Sequence changes in a nanobody designed against a Streptomyces anti-anti-sigma factor

The target is an anti-anti-sigma factor from Streptomyces, possibly a single domain of it.

Target sequence: MRTRGIWERALERAVREGEDVYYLELSALTFVDVAGAGALADAARNLGGQRRLVLDRPPDALPRILDLLWPGLPGIEVRTS

Starting nanobody binder, numbered sequentially along the chain: QVQLQESGGGLVQSGGSLRLSCAASRNILSYDTIGWYRQAPGNQRELVASITNGGSTDYVDSVKGRFTISRDIAENTVYLQMNSLNPEDTAVYYCKGREPEEYFYLLYWGKGTQVTVSS

All structures, and all judgments of whether a change helps or harms binding, are computed rather than measured.

In variant 1, changing Y to Q at position 103, in the binder's CDR3, appears to improve predicted binding greatly. The tyrosine lies against target M1 and I6, whereas glutamine meets M1 and L29. Binder F104 gains target W7, although binder L106 loses target R13. The smaller side chain may let the loop settle better. This becomes the parent sequence.

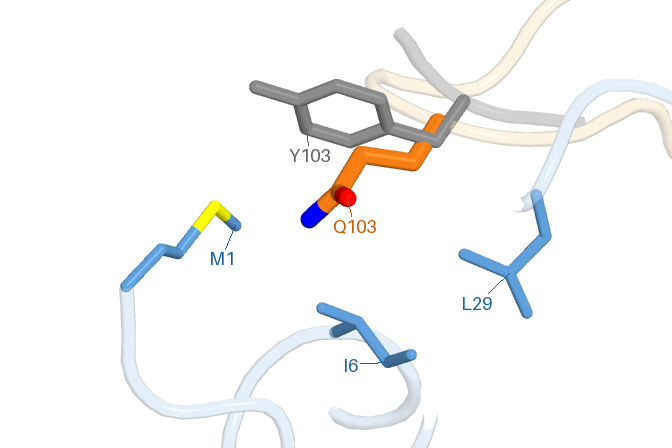
Y to Q at position 103 near target M1, I6 and L29, with the old side chain gray, the new one orange and target residues blue. Dashes in these pictures mark polar contacts in a single prediction; the discussion ignores those that don't recur across predictions.

Variant 2, with R to E at position 26, E to V at 101, Q to V at 103 and Y to D at 108, is predicted to underperform the parent sequence by far. It cannot be placed reliably on the target. Valine cannot keep the salt bridges from binder E101 to target R9 and R13, and aspartate puts negative charge where binder Y108 hydrogen-bonds to target R13 and E17. Either could contribute.

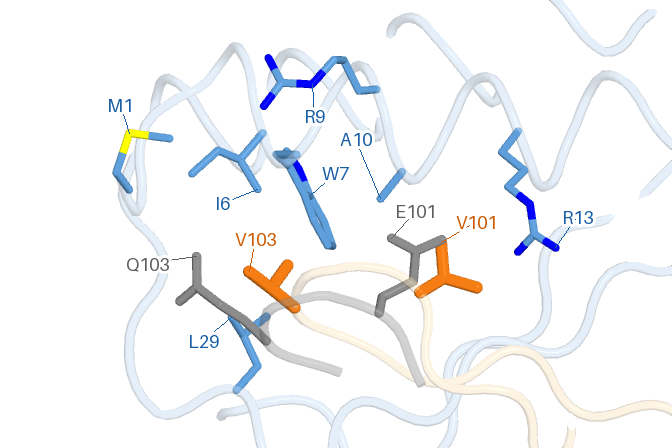
Q to V at 103 and E to V at 101, with target M1, R9, R13 and L29.

In variant 3, after R to Y at position 26, R to Q at 98 and E to M at 101, predicted binding deteriorates. In CDR1, Y26 replaces a positive charge near target R13 with a hydrogen bond to target E17. However, binder Y108 loses its own bond to E17, and M101 trades two salt bridges for glancing contact with target I6, A10 and R13. Neither residue at 98 makes lasting target contact.

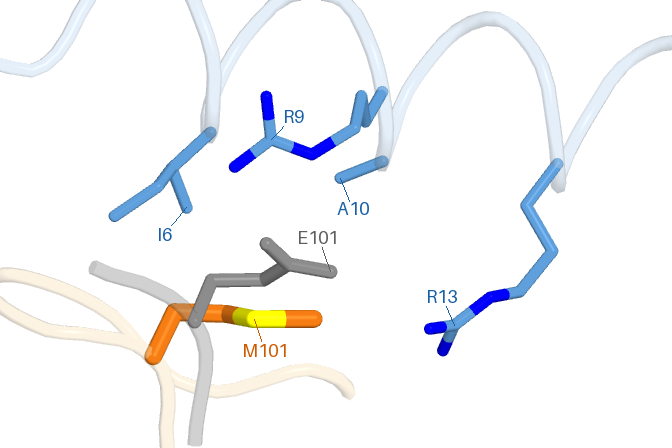
E to M at 101, with target I6, R9, A10 and R13.

Variant 4 makes four CDR3 changes, E to V at position 101, F to W at 104, Y to D at 105 and L to V at 106, which sharply weaken predicted binding. No dependable binding geometry emerges. In the parent, F104 rests against target W7, A10 and L26, and binder Y105 pairs backbone to backbone with target E25. A larger ring may not fit, and aspartate may repel E25.

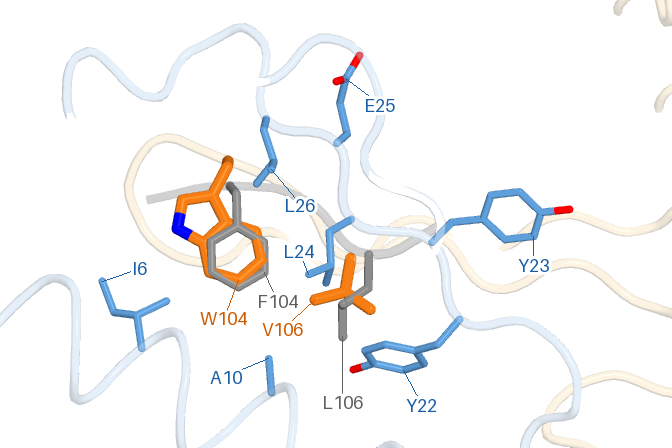
F to W at 104 and L to V at 106, with target I6, A10, L24 and L26.

With R to Y at position 26, E to M at 101 and L to V at 107 introduced in variant 5, predicted affinity rises. Binder Y26 hydrogen-bonds to target R13 and E17, removing the like-charge pairing, and M101 exchanges its salt bridges for nonpolar contact with target I6. Binder V107 loses side-chain contact with target E25 but keeps the backbone bond to target Y23, and valine generally suits such strand pairing. No single change can be credited, and all three enter the parent sequence.

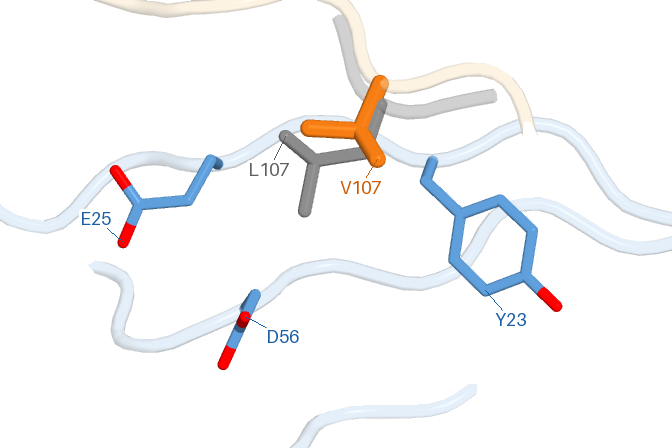
L to V at 107, with target Y23, E25 and D56.

In variant 6, changing E to Y at position 99, L to P at 106, V to Y at 107 and Y to E at 108 appears to impair predicted binding severely. The binder's placement is uncertain. The changes remove the salt bridge from binder E99 to target R13, and the ring with which binder Y108 engages target R13, E17 and Y22. Proline may also distort the backbone that pairs with the target strand.

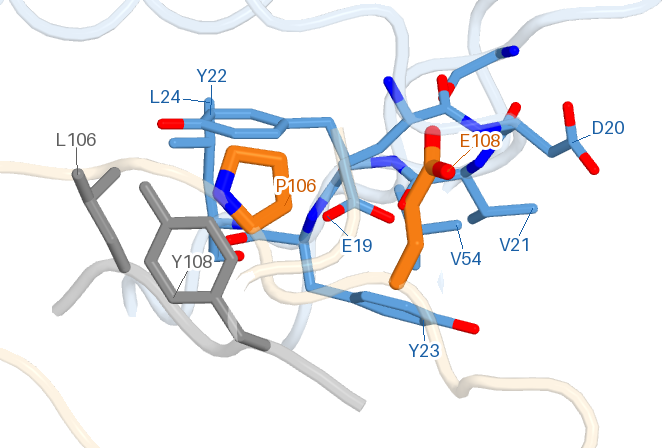
L to P at 106 and Y to E at 108, laid onto the earlier design's pose, with target E19, Y22, Y23 and L24.

Variant 7, with Y to F at position 26, L to G at 106 and Y to K at 108, falls far below the parent sequence in predicted binding. It yields no trustworthy complex. Phenylalanine lacks the hydroxyl of binder Y26, glycine removes the side chain lying against target A10 and Y22, and lysine brings positive charge toward target R13. Their effects cannot be separated.

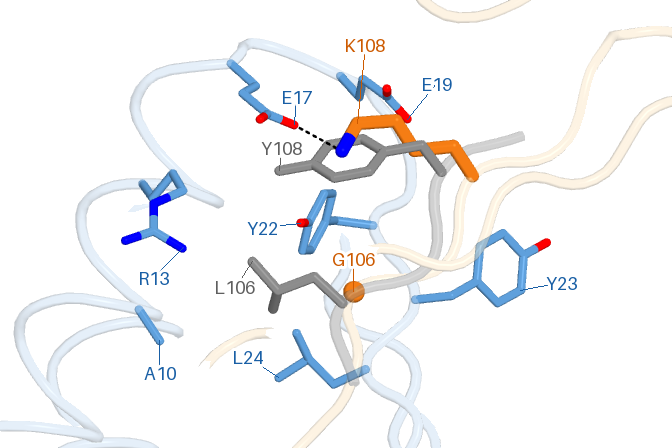
Y to K at 108 and L to G at 106, with target A10, R13, E17 and Y22.

In variant 8, after Y to L at position 26, F to L at 104, L to G at 106 and Y to R at 108, modelled binding deteriorates markedly. The leucine at 26 only grazes target E17, binder L104 loses target A10 and L24, and G106 scarcely meets the target strand. Binder R108 forms a salt bridge with target E17 but sits near target R13. That bridge does not seem to offset the repulsion and lost packing.

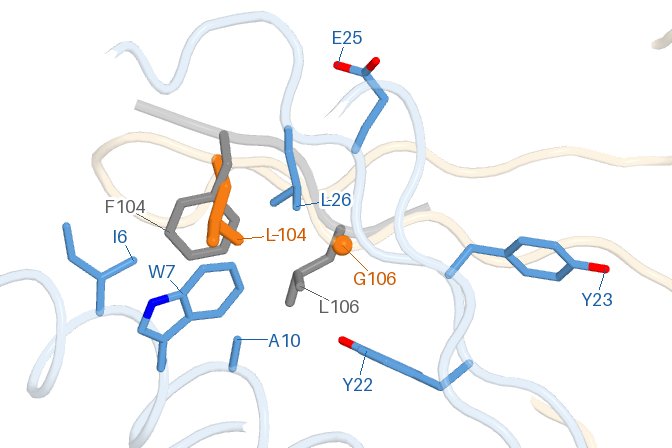
F to L at 104 and L to G at 106, with target I6, W7, A10, Y22 and L26.

Three CDR3 changes in variant 9, F to R at position 104, L to I at 106 and Y to F at 108, greatly weaken predicted binding. The complex is poorly defined. Arginine places a charge where binder F104 meets the hydrophobic target residues I6, W7, A10, L24 and L26. Isoleucine reshapes the neighboring contact, and phenylalanine removes the hydrogen-bonding hydroxyl at 108. Any of these may be costly.

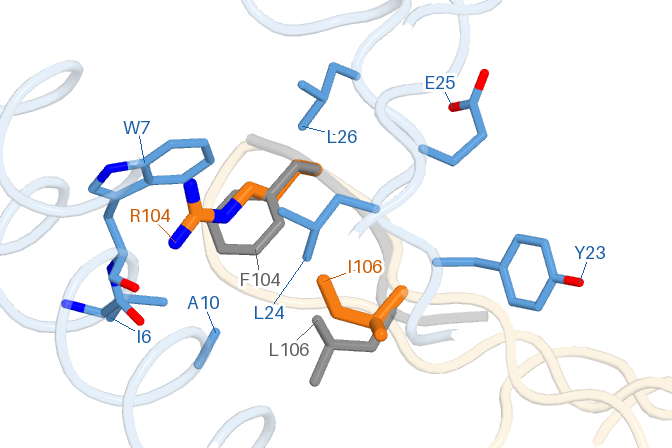
F to R at 104 and L to I at 106, laid onto the earlier design's pose, with target I6, W7, A10, L24 and L26.

With M to V at position 101, F to L at 104, Y to N at 105 and V to F at 107 in variant 10, computed affinity falls steeply. No reliable arrangement is found. The changes shrink the side chains meeting target I6 and alter both binder residues that pair with target Y23 and E25, so packing and strand pairing may suffer together.

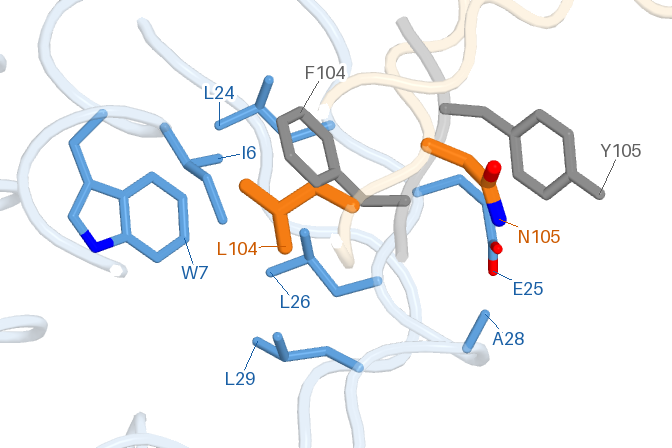
F to L at 104 and Y to N at 105, with target I6, W7, E25 and L26.

In variant 11, changing Y to W at position 105, L to R at 106 and Y to F at 108 appears to impair predicted binding greatly. Its contacts cannot be assigned with confidence. Tryptophan adds bulk beside target E25, arginine replaces a nonpolar contact with target A10 and Y22, and binder position 108 again loses its hydroxyl. Which matters most is unresolved.

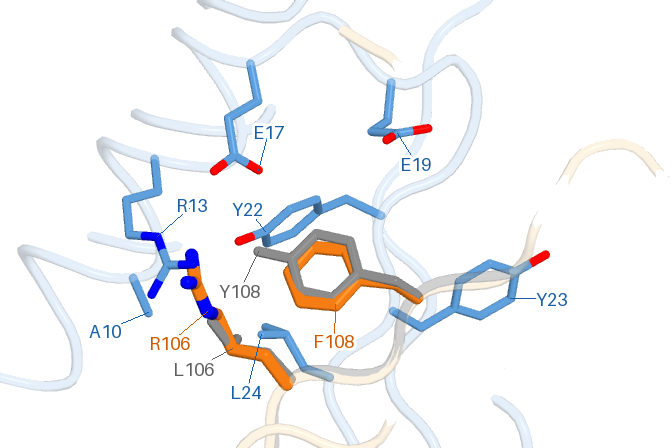
Y to F at 108 and L to R at 106, laid onto the earlier design's pose, with target A10, R13, E17 and Y22.

Variant 12, with E to G at position 102, V to A at 107 and Y to D at 108, is expected to bind far less well than the parent sequence. It finds no convincing position on the target. All three side chains shrink, probably reducing contact with target I6, Y23 and Y22, respectively, and aspartate may repel target E17.

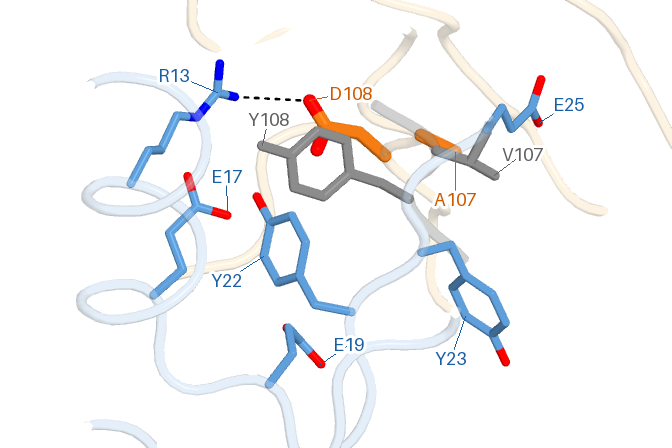
Y to D at 108 and V to A at 107, with target R13, E17, Y22 and Y23.

In variant 13, after R to Q at position 98 alone, predicted binding deteriorates. Neither side chain holds a target contact, yet binder Q103 loses target T3 and binder Y105 loses its packing against target E25. The contacts give no direct explanation. R98 may support the shape of CDR3, which could also account for some of the decline in variant 3.

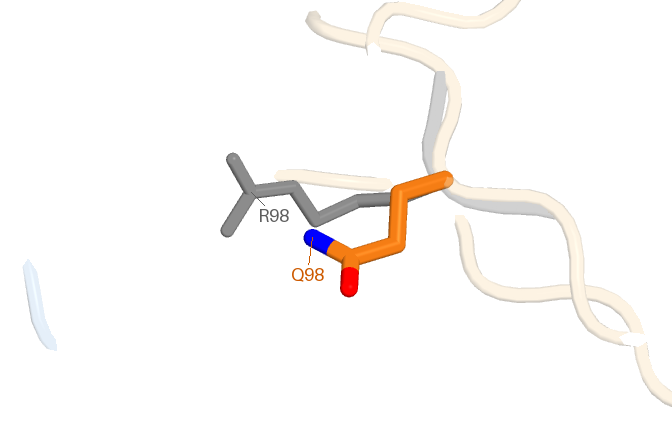
R to Q at 98, with no target residue close enough to draw.

A single CDR3 change in variant 14, F to L at position 104, strongly weakens predicted binding. Leucine keeps target I6, W7 and L26 but loses A10 and L24. Nearby contacts shift, and a new salt bridge from binder E102 to target R9 does not compensate. The phenyl ring probably fills this hydrophobic patch between helix and strand better than leucine can.

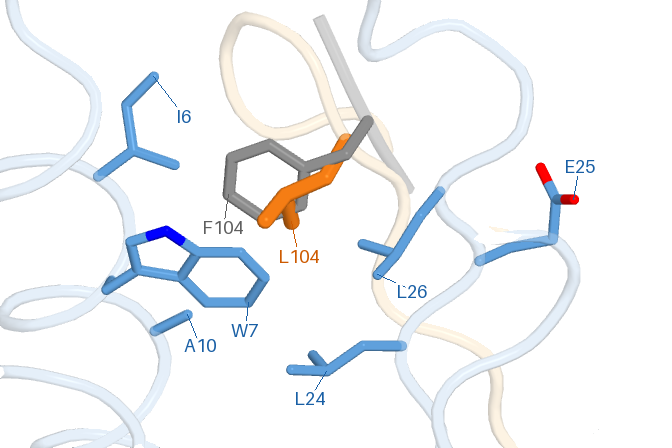
F to L at 104, with target I6, W7, A10, L24 and L26.

With Y to R at position 26, Y to F at 31, M to E at 101 and Q to Y at 103 in variant 15, predicted affinity falls sharply. Three changes restore starting residues, and position 31 has no lasting target contact. Binder E101 regains salt bridges to target R9 and R13, while binder R26 pairs with target E17 but again lies near R13. Binder Y103 loses glutamine's backbone bond to target L29, and binder F104 loses target W7. The added salt bridges seem not to repay these costs.

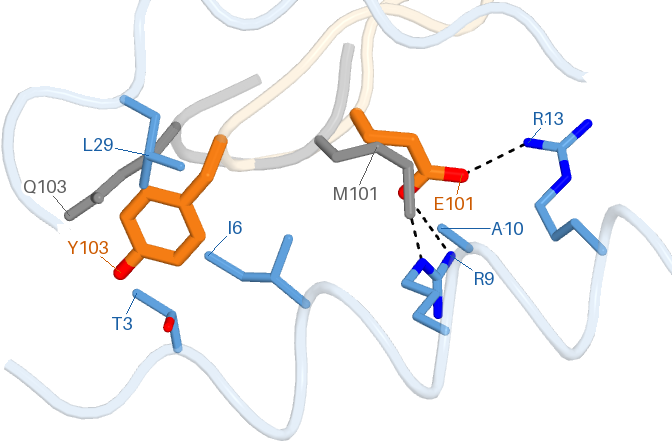
Q to Y at 103 and M to E at 101, with target I6, R9, R13 and L29.

In variant 16, changing only L to R at position 106 appears to impair predicted binding severely, leaving no credible model of the complex. The leucine lies against target A10 and Y22, close to target R13, where a long, positive side chain probably fits poorly. This change could by itself explain variant 11.

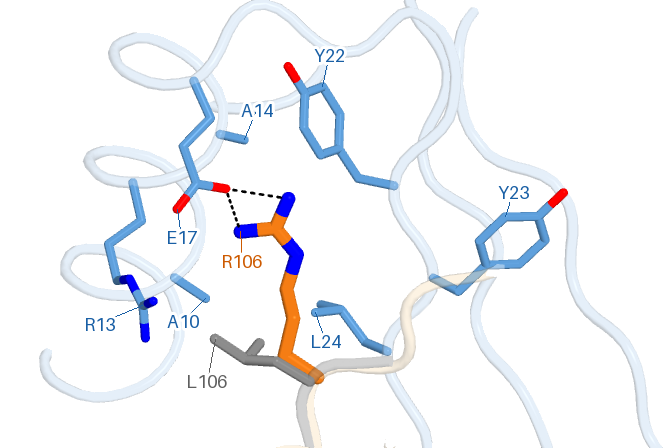
L to R at 106, with target A10, R13 and Y22.

Variant 17, with T to S at position 33, I to M at 34, T to I at 57 and E to Q at 99, is predicted to outperform the parent sequence. Binder Q99 replaces the salt bridge to target R13 with a hydrogen bond. The other changes, in CDR1 and CDR2, make no lasting target contact. Binder Q3, M101 and V107 gain target E17, A10 and E25, respectively, while some contacts with target T3 and I6 disappear. The cause of the gain is unclear, and all four changes join the parent sequence.

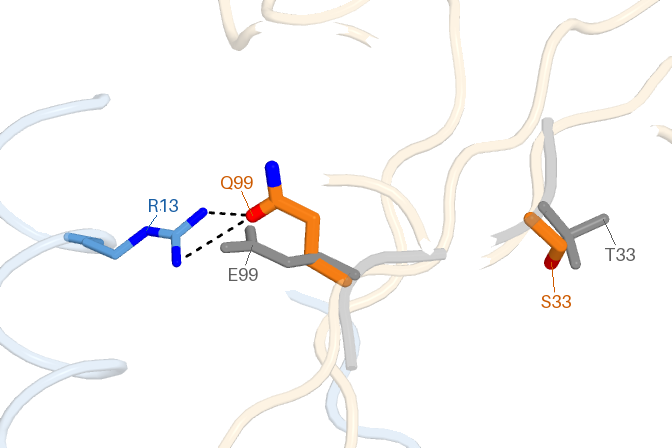
E to Q at 99 and T to S at 33, with target R13.

In variant 18, after Y to S at position 26, L to P at 106, V to I at 107 and Y to R at 108, modelled binding deteriorates greatly. The binder has no well-defined placement. Serine is probably too short to match the bonds from binder Y26 to target R13, R16 and E17. Proline may disturb strand pairing, and arginine at 108 may repel target R13.

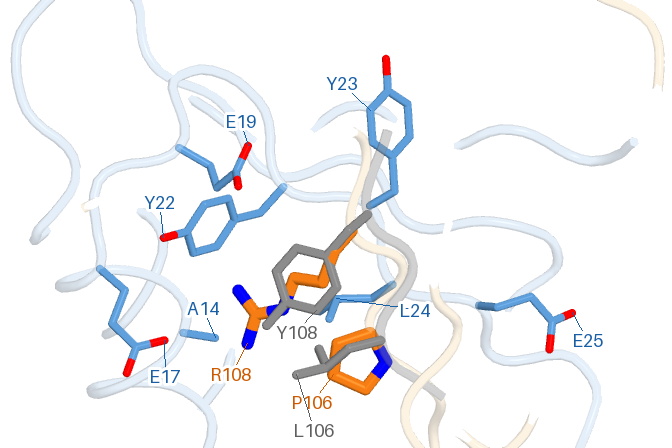
Y to R at 108 and L to P at 106, with target E17, Y22, Y23 and L24.

The best design is variant 17, which also carries the changes of variants 1 and 5. Its predicted binding far exceeds that of the starting binder, although confidence in the modelled interface is moderate.

Final sequence: QVQLQESGGGLVQSGGSLRLSCAASYNILSYDSMGWYRQAPGNQRELVASITNGGSIDYVDSVKGRFTISRDIAENTVYLQMNSLNPEDTAVYYCKGRQPMEQFYLVYWGKGTQVTVSS

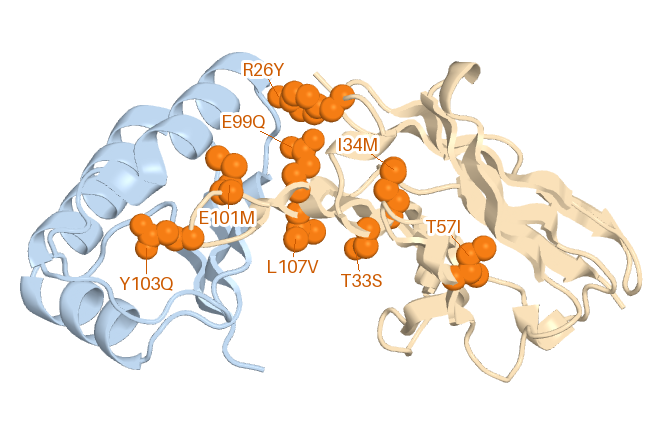
The final complex, with the target pale blue, the binder pale orange and side chains that differ from the start as orange spheres.

The predictions favor a CDR3 that pairs with the target strand, through backbone bonds from binder Y105 to target E25 and from binder V107 to target Y23, with binder W109 also resting against Y23. Beside this, they favor phenylalanine at 104 against target W7, A10 and L26, and leucine at 106 against target A10 and R13. Glutamine is preferred to tyrosine at 103, and arginine to glutamine at 98, although neither has a lasting target contact in the final model.

Along the charged helix, which carries target R9, R13, R16 and E17, the predictions lean toward neutral partners: hydrogen-bonding tyrosines at binder positions 26 and 108, glutamine at 99 and methionine at 101. These preferences are less certain, because each position changes only in combination with others. The clearest choices to avoid are leucine at 104, arginine at 106 and glutamine at 98, each unfavorable alone. Every variant that replaces F104, Y105, L106 or Y108 is predicted to bind far worse, and extra salt bridges do not appear to make up for lost fit.